# Side-chain choices in a minibinder for the ATP synthase epsilon chain

The binder covers a patch of beta strands on the ATP synthase epsilon chain from Spirochaetota. Leucine and isoleucine side chains give this surface a hydrophobic middle, glutamates border it, and a helical region lies to one side.

Target sequence: MKKIACTILTPERNLFDGEIAFAVVDAHNGEMGFLVDHAPLISELGVGEVRLSDGKSTEYFVVEGGIVEIRTNKMIILAEKASKKEELDKRELEIQLHELLELKEKEYKAFSLEWMQLVDQEHRLKARIKVAGR

Starting binder, 86 residues: MSEEEFLAFANFPVNRFINKLVREYGLDPSEVEEVRRGFIAVRDEGLEVFRSQPNPDAYLILVKVHVKLRLTAVEVAAKIMERHRQ

Here is the predicted structure of the unmutated complex.
Amino acid sequence: MKKIACTILTPERNLFDGEIAFAVVDAHNGEMGFLVDHAPLISELGVGEVRLSDGKSTEYFVVEGGIVEIRTNKMIILAEKASKKEELDKRELEIQLHELLELKEKEYKAFSLEWMQLVDQEHRLKARIKVAGR
Amino acid sequence: MSEEEFLAFANFPVNRFINKLVREYGLDPSEVEEVRRGFIAVRDEGLEVFRSQPNPDAYLILVKVHVKLRLTAVEVAAKIMERHRQ
Repeated sequence: MKKIACTILTPERNLFDGEIAFAVVDAHNGEMGFLVDHAPLISELGVGEVRLSDGKSTEYFVVEGGIVEIRTNKMIILAEKASKKEELDKRELEIQLHELLELKEKEYKAFSLEWMQLVDQEHRLKARIKVAGR
Repeated sequence: MSEEEFLAFANFPVNRFINKLVREYGLDPSEVEEVRRGFIAVRDEGLEVFRSQPNPDAYLILVKVHVKLRLTAVEVAAKIMERHRQ
């Protein structure tokens, strides 16, 4: 029974290293599915969910910037930042999002560096909250 | 990992970030060339780290290059927006 050897790597740690039956990745232009014998591909990962299944159970991750490559049944996710579902505290993240939205409301100048950073952080918090609720 | 494979991995985010900046901010050709040189410098720094280690952890080096490219892209976007508003 063929499997995909999958690794999720951040600058700080190896977050996952194992064999999986399939993966679903929430890329910037939609969800992508990866099965055994997938054609070679490299794609950008923005901020979104990664789902890894060994056929019996599913592990959930949030990835916040990165690259996915699959070739010859090896899958590598290189992530700027990533977390397992179990590491995320949904209620704490919701508090952080509320505080950020209040701050964003006070920063009125669109396209300022500060505004762009707040919009980016909002996107990241929303993705983390979604994965935490899985 | 060969040096050729390393460069294939590293060039992907270089091209991706340049295309994103052009799409989002409307760069002229001289701005594109300036940005490209900066991203290539970051890529080449990572390549030199790869070459300098007897048993390099190629994927770790590549993810660090990606992070630095993304941070560079954010800084470049802010600079372009300020330049275009003036």

Binder helix 1 meets the target through F9, F12, P13 and R16, while helix 3 supplies contacts from Y59 to M81. All structures and outcomes here are computed, and none has been confirmed by experiment. Each variant is made from, and compared with, the best design so far, called the parent. Residues belong to the binder unless marked as the target's.

## 1. R85W

What does a tryptophan near the end of helix 3 do?

Prediction: R85W scores level with the parent, which is retained. The arginine has no stable partner, whereas tryptophan rests against target F111, and F9 also picks up target I67. These added contacts bring no evident benefit.

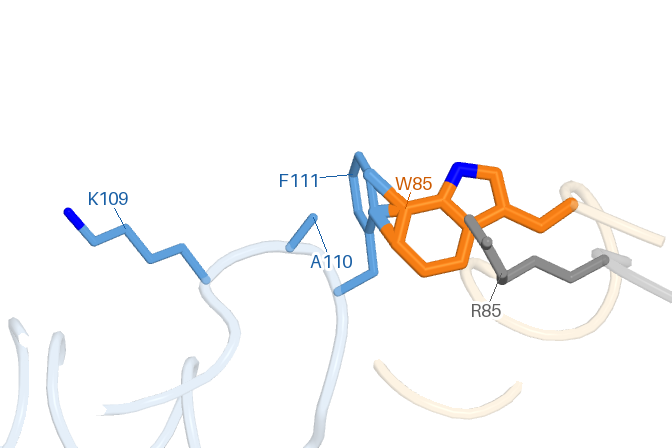
R85W beside target K109, A110 and F111, with the old side chain in gray, the new in orange and target residues in blue. Here and below, any dashes link polar atoms that lie close in one sampled model; the description keeps to bonds found in a majority of the models.

## 2. H66T and A78M

How does helix 3 respond when one side chain shrinks and another grows?

Prediction: H66T with A78M underperforms in silico and is dropped. In the parent, H66 lies against target G66 and I67, and A78 against target L113. The variant cannot be placed reliably, so its contacts offer no explanation.

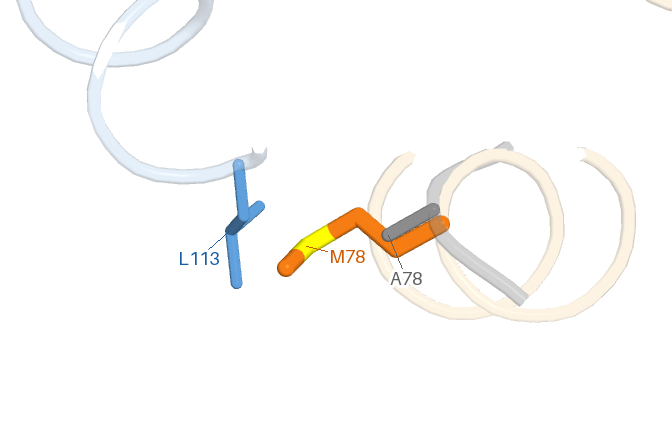
A78M near target L113, with the variant superimposed on the parent's pose.

## 3. E5H

Does it matter whether position 5, early in helix 1, is glutamate or histidine?

Prediction: E5H scores above the parent and replaces it. The glutamate makes no lasting contact, but histidine hydrogen-bonds to target E69 and leans on target R71. Y59 also bonds to target E69, and F9 reaches target I67. A hydrogen-bond donor probably suits this spot better than a second acid.

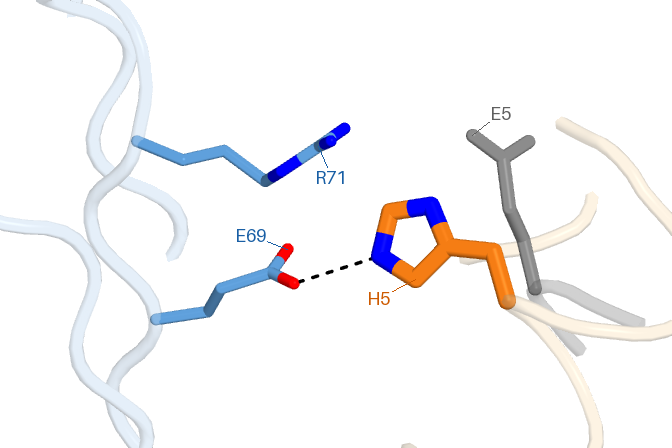
E5H with target E69 and R71.

## 4. V63I and V67T

What follows when one helix 3 valine becomes larger and another polar?

Prediction: V63I with V67T is predicted to be harmless, but the parent stays. Position 63 still touches target T10, P11 and L78, and position 67 still meets target E80. Y59 gains target L9 but loses its bond to target E69, while H5 parts from target R71 and M81 from target M116.

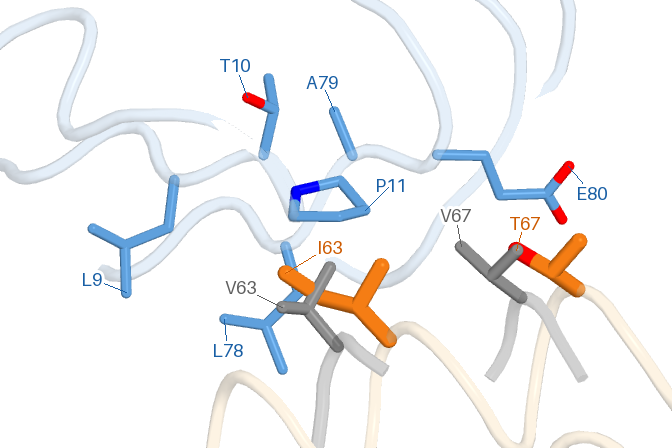
V63I and V67T among target T10, P11, L78 and E80.

## 5. V63Y and R70A

How does helix 3 fare with a ring at 63 and alanine at 70?

Prediction: With V63Y and R70A, predicted affinity is far lower, and both are discarded. No reliable complex emerges. Tyrosine may crowd the valine's place by target T10, P11 and L78, and alanine cannot keep the arginine's salt bridge to target E80. Either could be responsible.

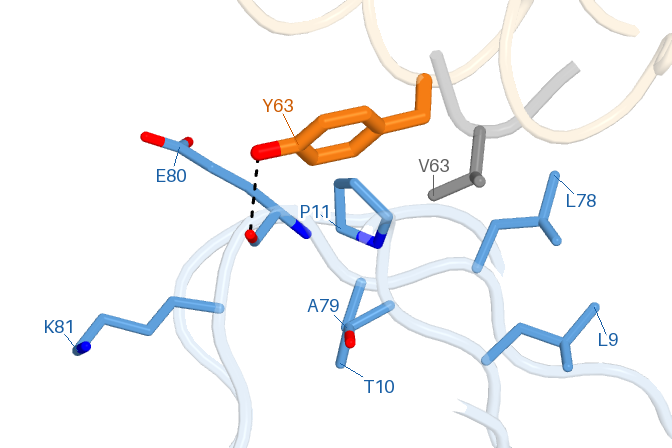
V63Y amid target T10, P11, L78 and their neighbours.

## 6. A78Y

What is the effect of a much larger residue late in helix 3?

Prediction: A78Y leaves the modelled interaction about the same and is not kept. Tyrosine contacts target L113 just as alanine does, suggesting that this position has room for bulk but little use for it.

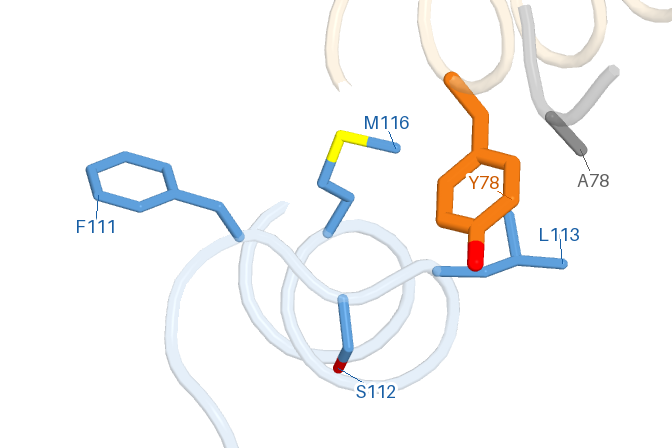
A78Y beside target F111, S112, L113 and M116.

## 7. R16Y and V63L

What happens with tyrosine at 16 in helix 1 and leucine at 63 in helix 3?

Prediction: R16Y with V63L scores far above the parent, and both carry forward. Position 16 trades a salt bridge with target E44 for packing against target H28 and E44. Leucine keeps the valine's partners and adds target A79. H66 now hydrogen-bonds to target E44, and F12 touches target I67. Fuller packing plausibly helps, though neither substitution can be credited alone.

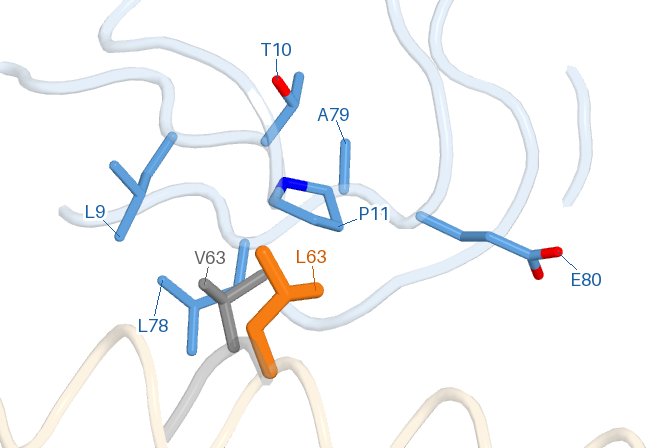
V63L among target T10, P11, L78 and A79.

## 8. L63D and V67H

How does the middle of helix 3 respond to aspartate and histidine?

Prediction: L63D with V67H is predicted to be very harmful, so the parent stands. The variant's placement is uncertain. In the parent, L63 nestles among target T10, P11, L78 and A79, and V67 meets target E80. Burying a charge in the leucine's place is probably costly, although histidine may contribute.

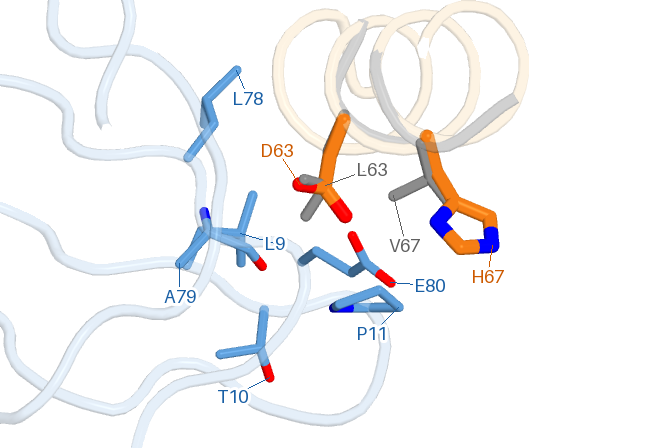
L63D and V67H overlaid on the parent's pose, near target P11, L78, A79 and E80.

## 9. F9I

What comes of exchanging a helix 1 ring for a branched side chain?

Prediction: F9I outperforms the parent in silico and is adopted. Phenylalanine touches target I42, I67, E69 and L78, while isoleucine keeps only target E69. Y59 gains target L9 and loses its hydrogen bond to target E69. The contacts do not explain the improvement.

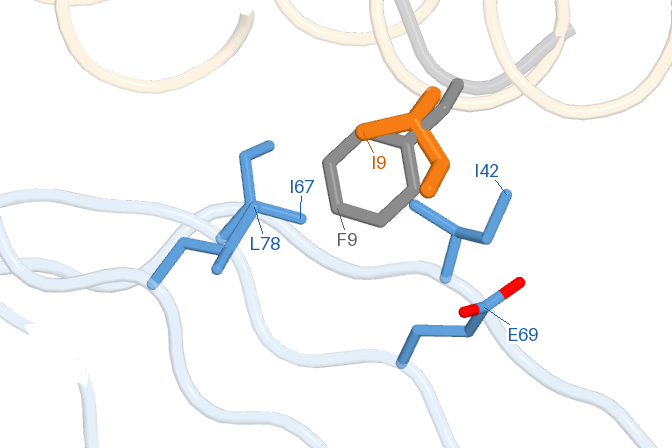
F9I with target I42, I67, E69 and L78.

## 10. P13N

Does replacing the proline in helix 1 change anything?

Prediction: The modelled interaction gets weaker with P13N, so proline stays. Both residues lie against target I67. Elsewhere, I9 loses target E69 as Y59 regains its bond there. Although proline often strains helices, its nonpolar ring may suit the neighbouring isoleucine better than an amide does.

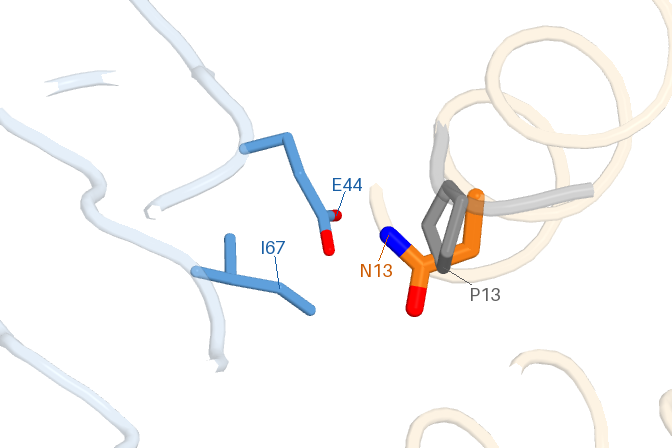
P13N next to target E44 and I67.

## 11. H5N and Y16N

What if asparagines replace two rings on helix 1?

Prediction: H5N with Y16N scores far below the parent and is set aside. H5 hydrogen-bonds to target E69 and R71, whereas N5 finds no regular partner. N16 bonds to target E44 but gives up target H28, and H66 loses its hold on target E44. Asparagine may be too short at either position or both.

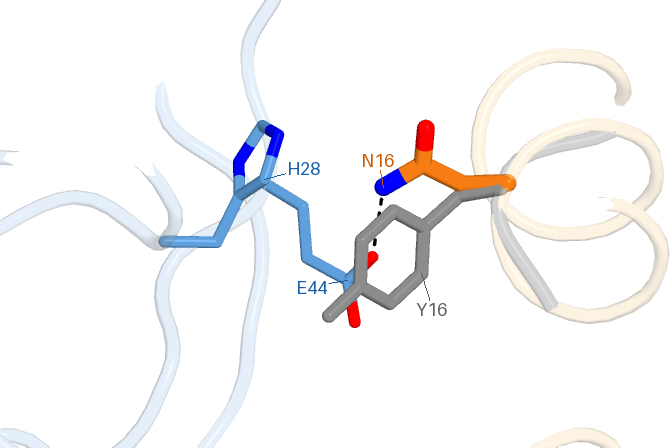
Y16N with target H28 and E44.

## 12. V74Y and E82V

How does extra hydrophobic surface late in helix 3 affect the design?

Prediction: V74Y with E82V makes no appreciable difference to predicted affinity, and neither is kept. V74 only grazes target L113, and tyrosine settles on no target residue. Position 82 stays unengaged either way, which fits the neutral result.

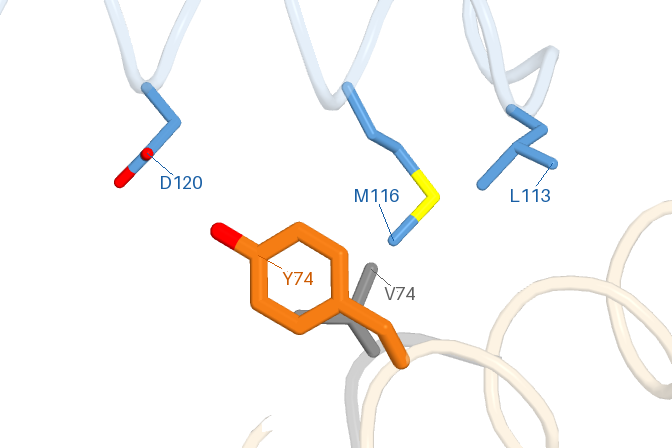
V74Y near target L113, M116 and D120.

## 13. P13R and V74L

What do arginine near the target's glutamates and leucine at 74 bring?

Prediction: Predicted affinity is lower for P13R with V74L, leaving the parent in place. Arginine abandons the proline's contact with target I67, touches target G66 and forms salt bridges to target E44 and E80. Leucine meets target L113 more fully than valine. However, H66 loses target E44 and I9 loses target E69, so the new bridges may displace more useful interactions.

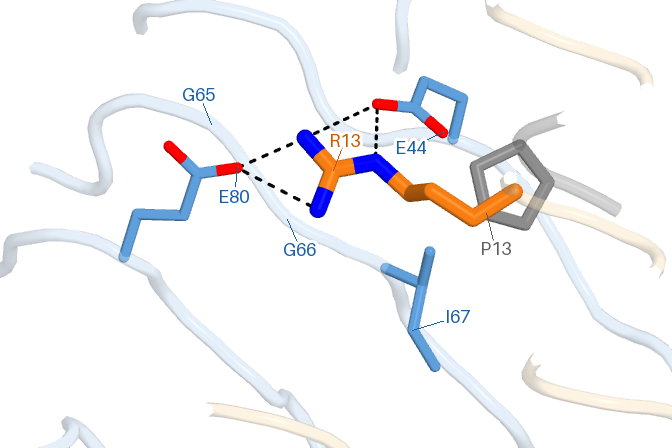
P13R among target E44, G66, I67 and E80.

## 14. F12V and L63I

What results from a smaller residue at 12 and different branching at 63?

Prediction: F12V with L63I is predicted to be helpful, and this variant becomes the parent. On helix 1, valine retains the ring's contacts with target I42, S43 and E44. On helix 3, isoleucine keeps target L9, T10, P11 and L78 but releases target A79. L62 gains target L78, H66 exchanges target I67 for target G65, and I9 leaves target E69. The helices may settle differently, but the substitutions' roles cannot be separated.

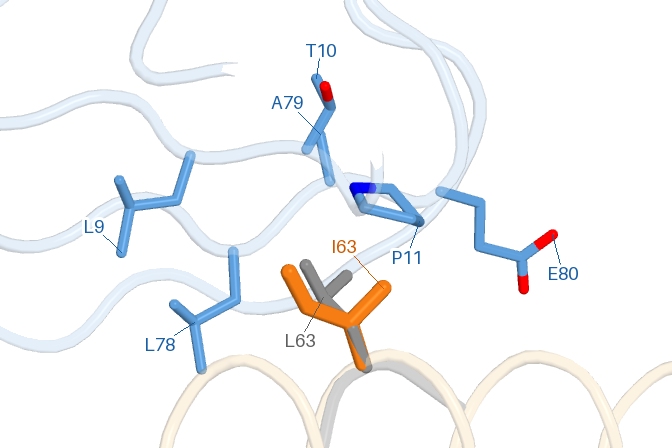
L63I amid target L9, T10, P11, L78 and A79.

## 15. R70Y

How does tyrosine compare with a helix 3 arginine that has both acidic and basic neighbours?

Prediction: R70Y scores below the parent, so arginine remains. Tyrosine hydrogen-bonds to target D120 and removes a positive charge near target R124, but forfeits the salt bridge to target E80. R85 also approaches the similarly charged target K109. The bridge appears to be worth more than its replacement.

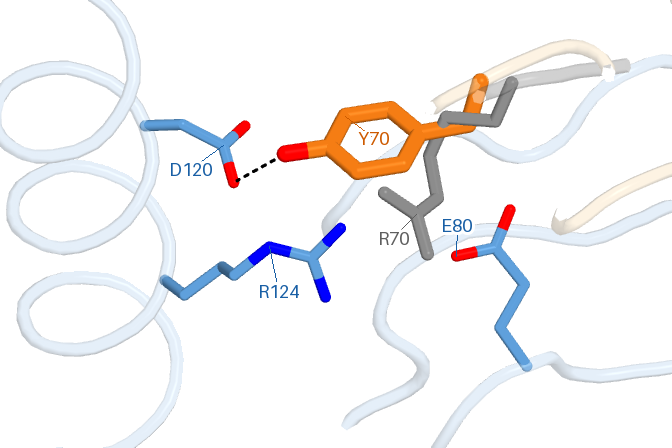
R70Y with target E80, D120 and R124.

## 16. V74M

What does a long, flexible side chain do opposite the target's helical region?

Prediction: V74M is neutral in silico and is not carried forward. Where valine just brushes target L113, methionine spreads across target L113, M116, Q117 and D120, and E75 also meets target L113. Packing here seems to count for little.

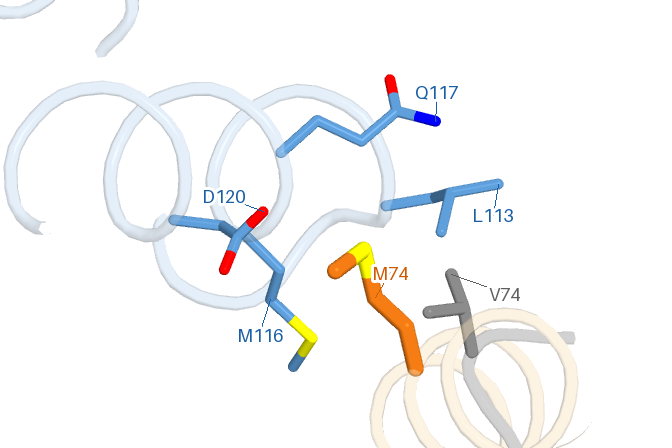
V74M beside target L113, M116, Q117 and D120.

## 17. Y16N and A78V

What is the outcome when asparagine at 16 accompanies valine at 78?

Prediction: Y16N with A78V weakens the modelled interaction and is dropped. Asparagine hydrogen-bonds to target E44 but lacks the tyrosine's packing against target H28 and E44, and H66 shifts its packing from target E44 to target I67. Valine meets target L113, whereas alanine skims target M116. Since position 78 tolerated tyrosine earlier, Y16N is the likelier cause.

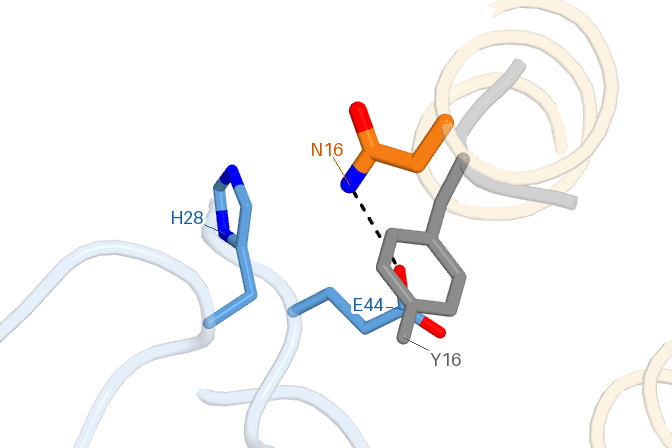
Y16N alongside target H28 and E44.

## 18. L71I and V74M

Does methionine at 74 behave differently with isoleucine one helical turn away?

Prediction: L71I with V74M scores on a par with the parent, which is retained. Position 71 has no persistent target contact with either residue. Methionine again extends from target L113 to target M116, Q117 and D120. Y25, E75 and R85 add contacts in that region while I63 loses target L9, with no clear net effect.

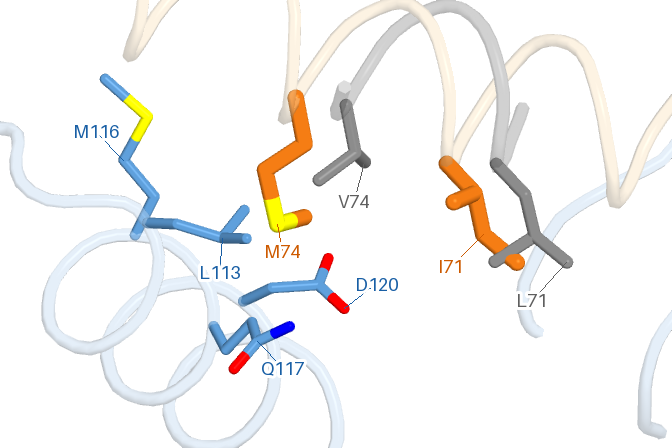
V74M and L71I with target L113, M116, Q117 and D120.

## What the predictions favor

The best design is variant 14, which scores far above the start and has a confidently modelled interface. It carries E5H, F9I, F12V, R16Y and V63I.

Final sequence: MSEEHFLAIANVPVNYFINKLVREYGLDPSEVEEVRRGFIAVRDEGLEVFRSQPNPDAYLILIKVHVKLRLTAVEVAAKIMERHRQ

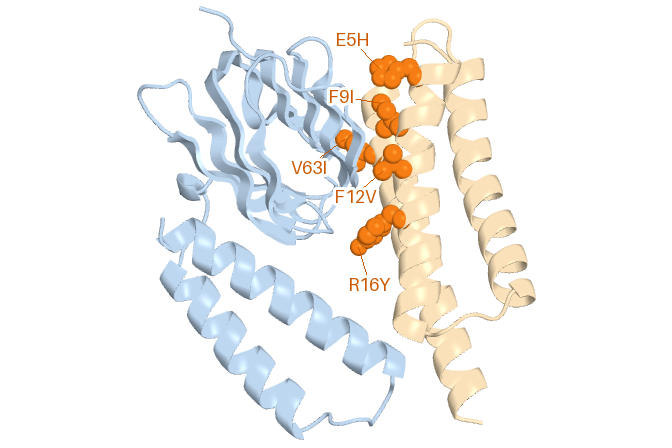
The final complex, with the target in pale blue, the binder in pale orange and side chains that differ from the start as orange spheres.

Over the target's strands, the predictions favor nonpolar side chains of moderate size. I9 and P13 cover target I67, V12 lies along target I42, S43 and E44, and I63 fits among target L9, T10, P11 and L78, flanked by Y59, L60 and L62. Leucine also serves at 63.

At the acidic border, they favor histidine at 5 for target E69 and R71, tyrosine at 16 against target H28 and E44, and arginine at 70 for target E80. H66 bonds to target E44 and E80. The evidence for positions 12, 16, 63 and 66 comes only from paired substitutions.

The predictions argue against asparagine or arginine at 13, asparagine at 16, tyrosine or aspartate at 63, and removing R70, although only P13N and R70Y are tested alone. Extra bulk at 74, 78 or 85 brings no computed gain, so the favored binder concentrates on fitting the strands and pairing with the glutamates around them.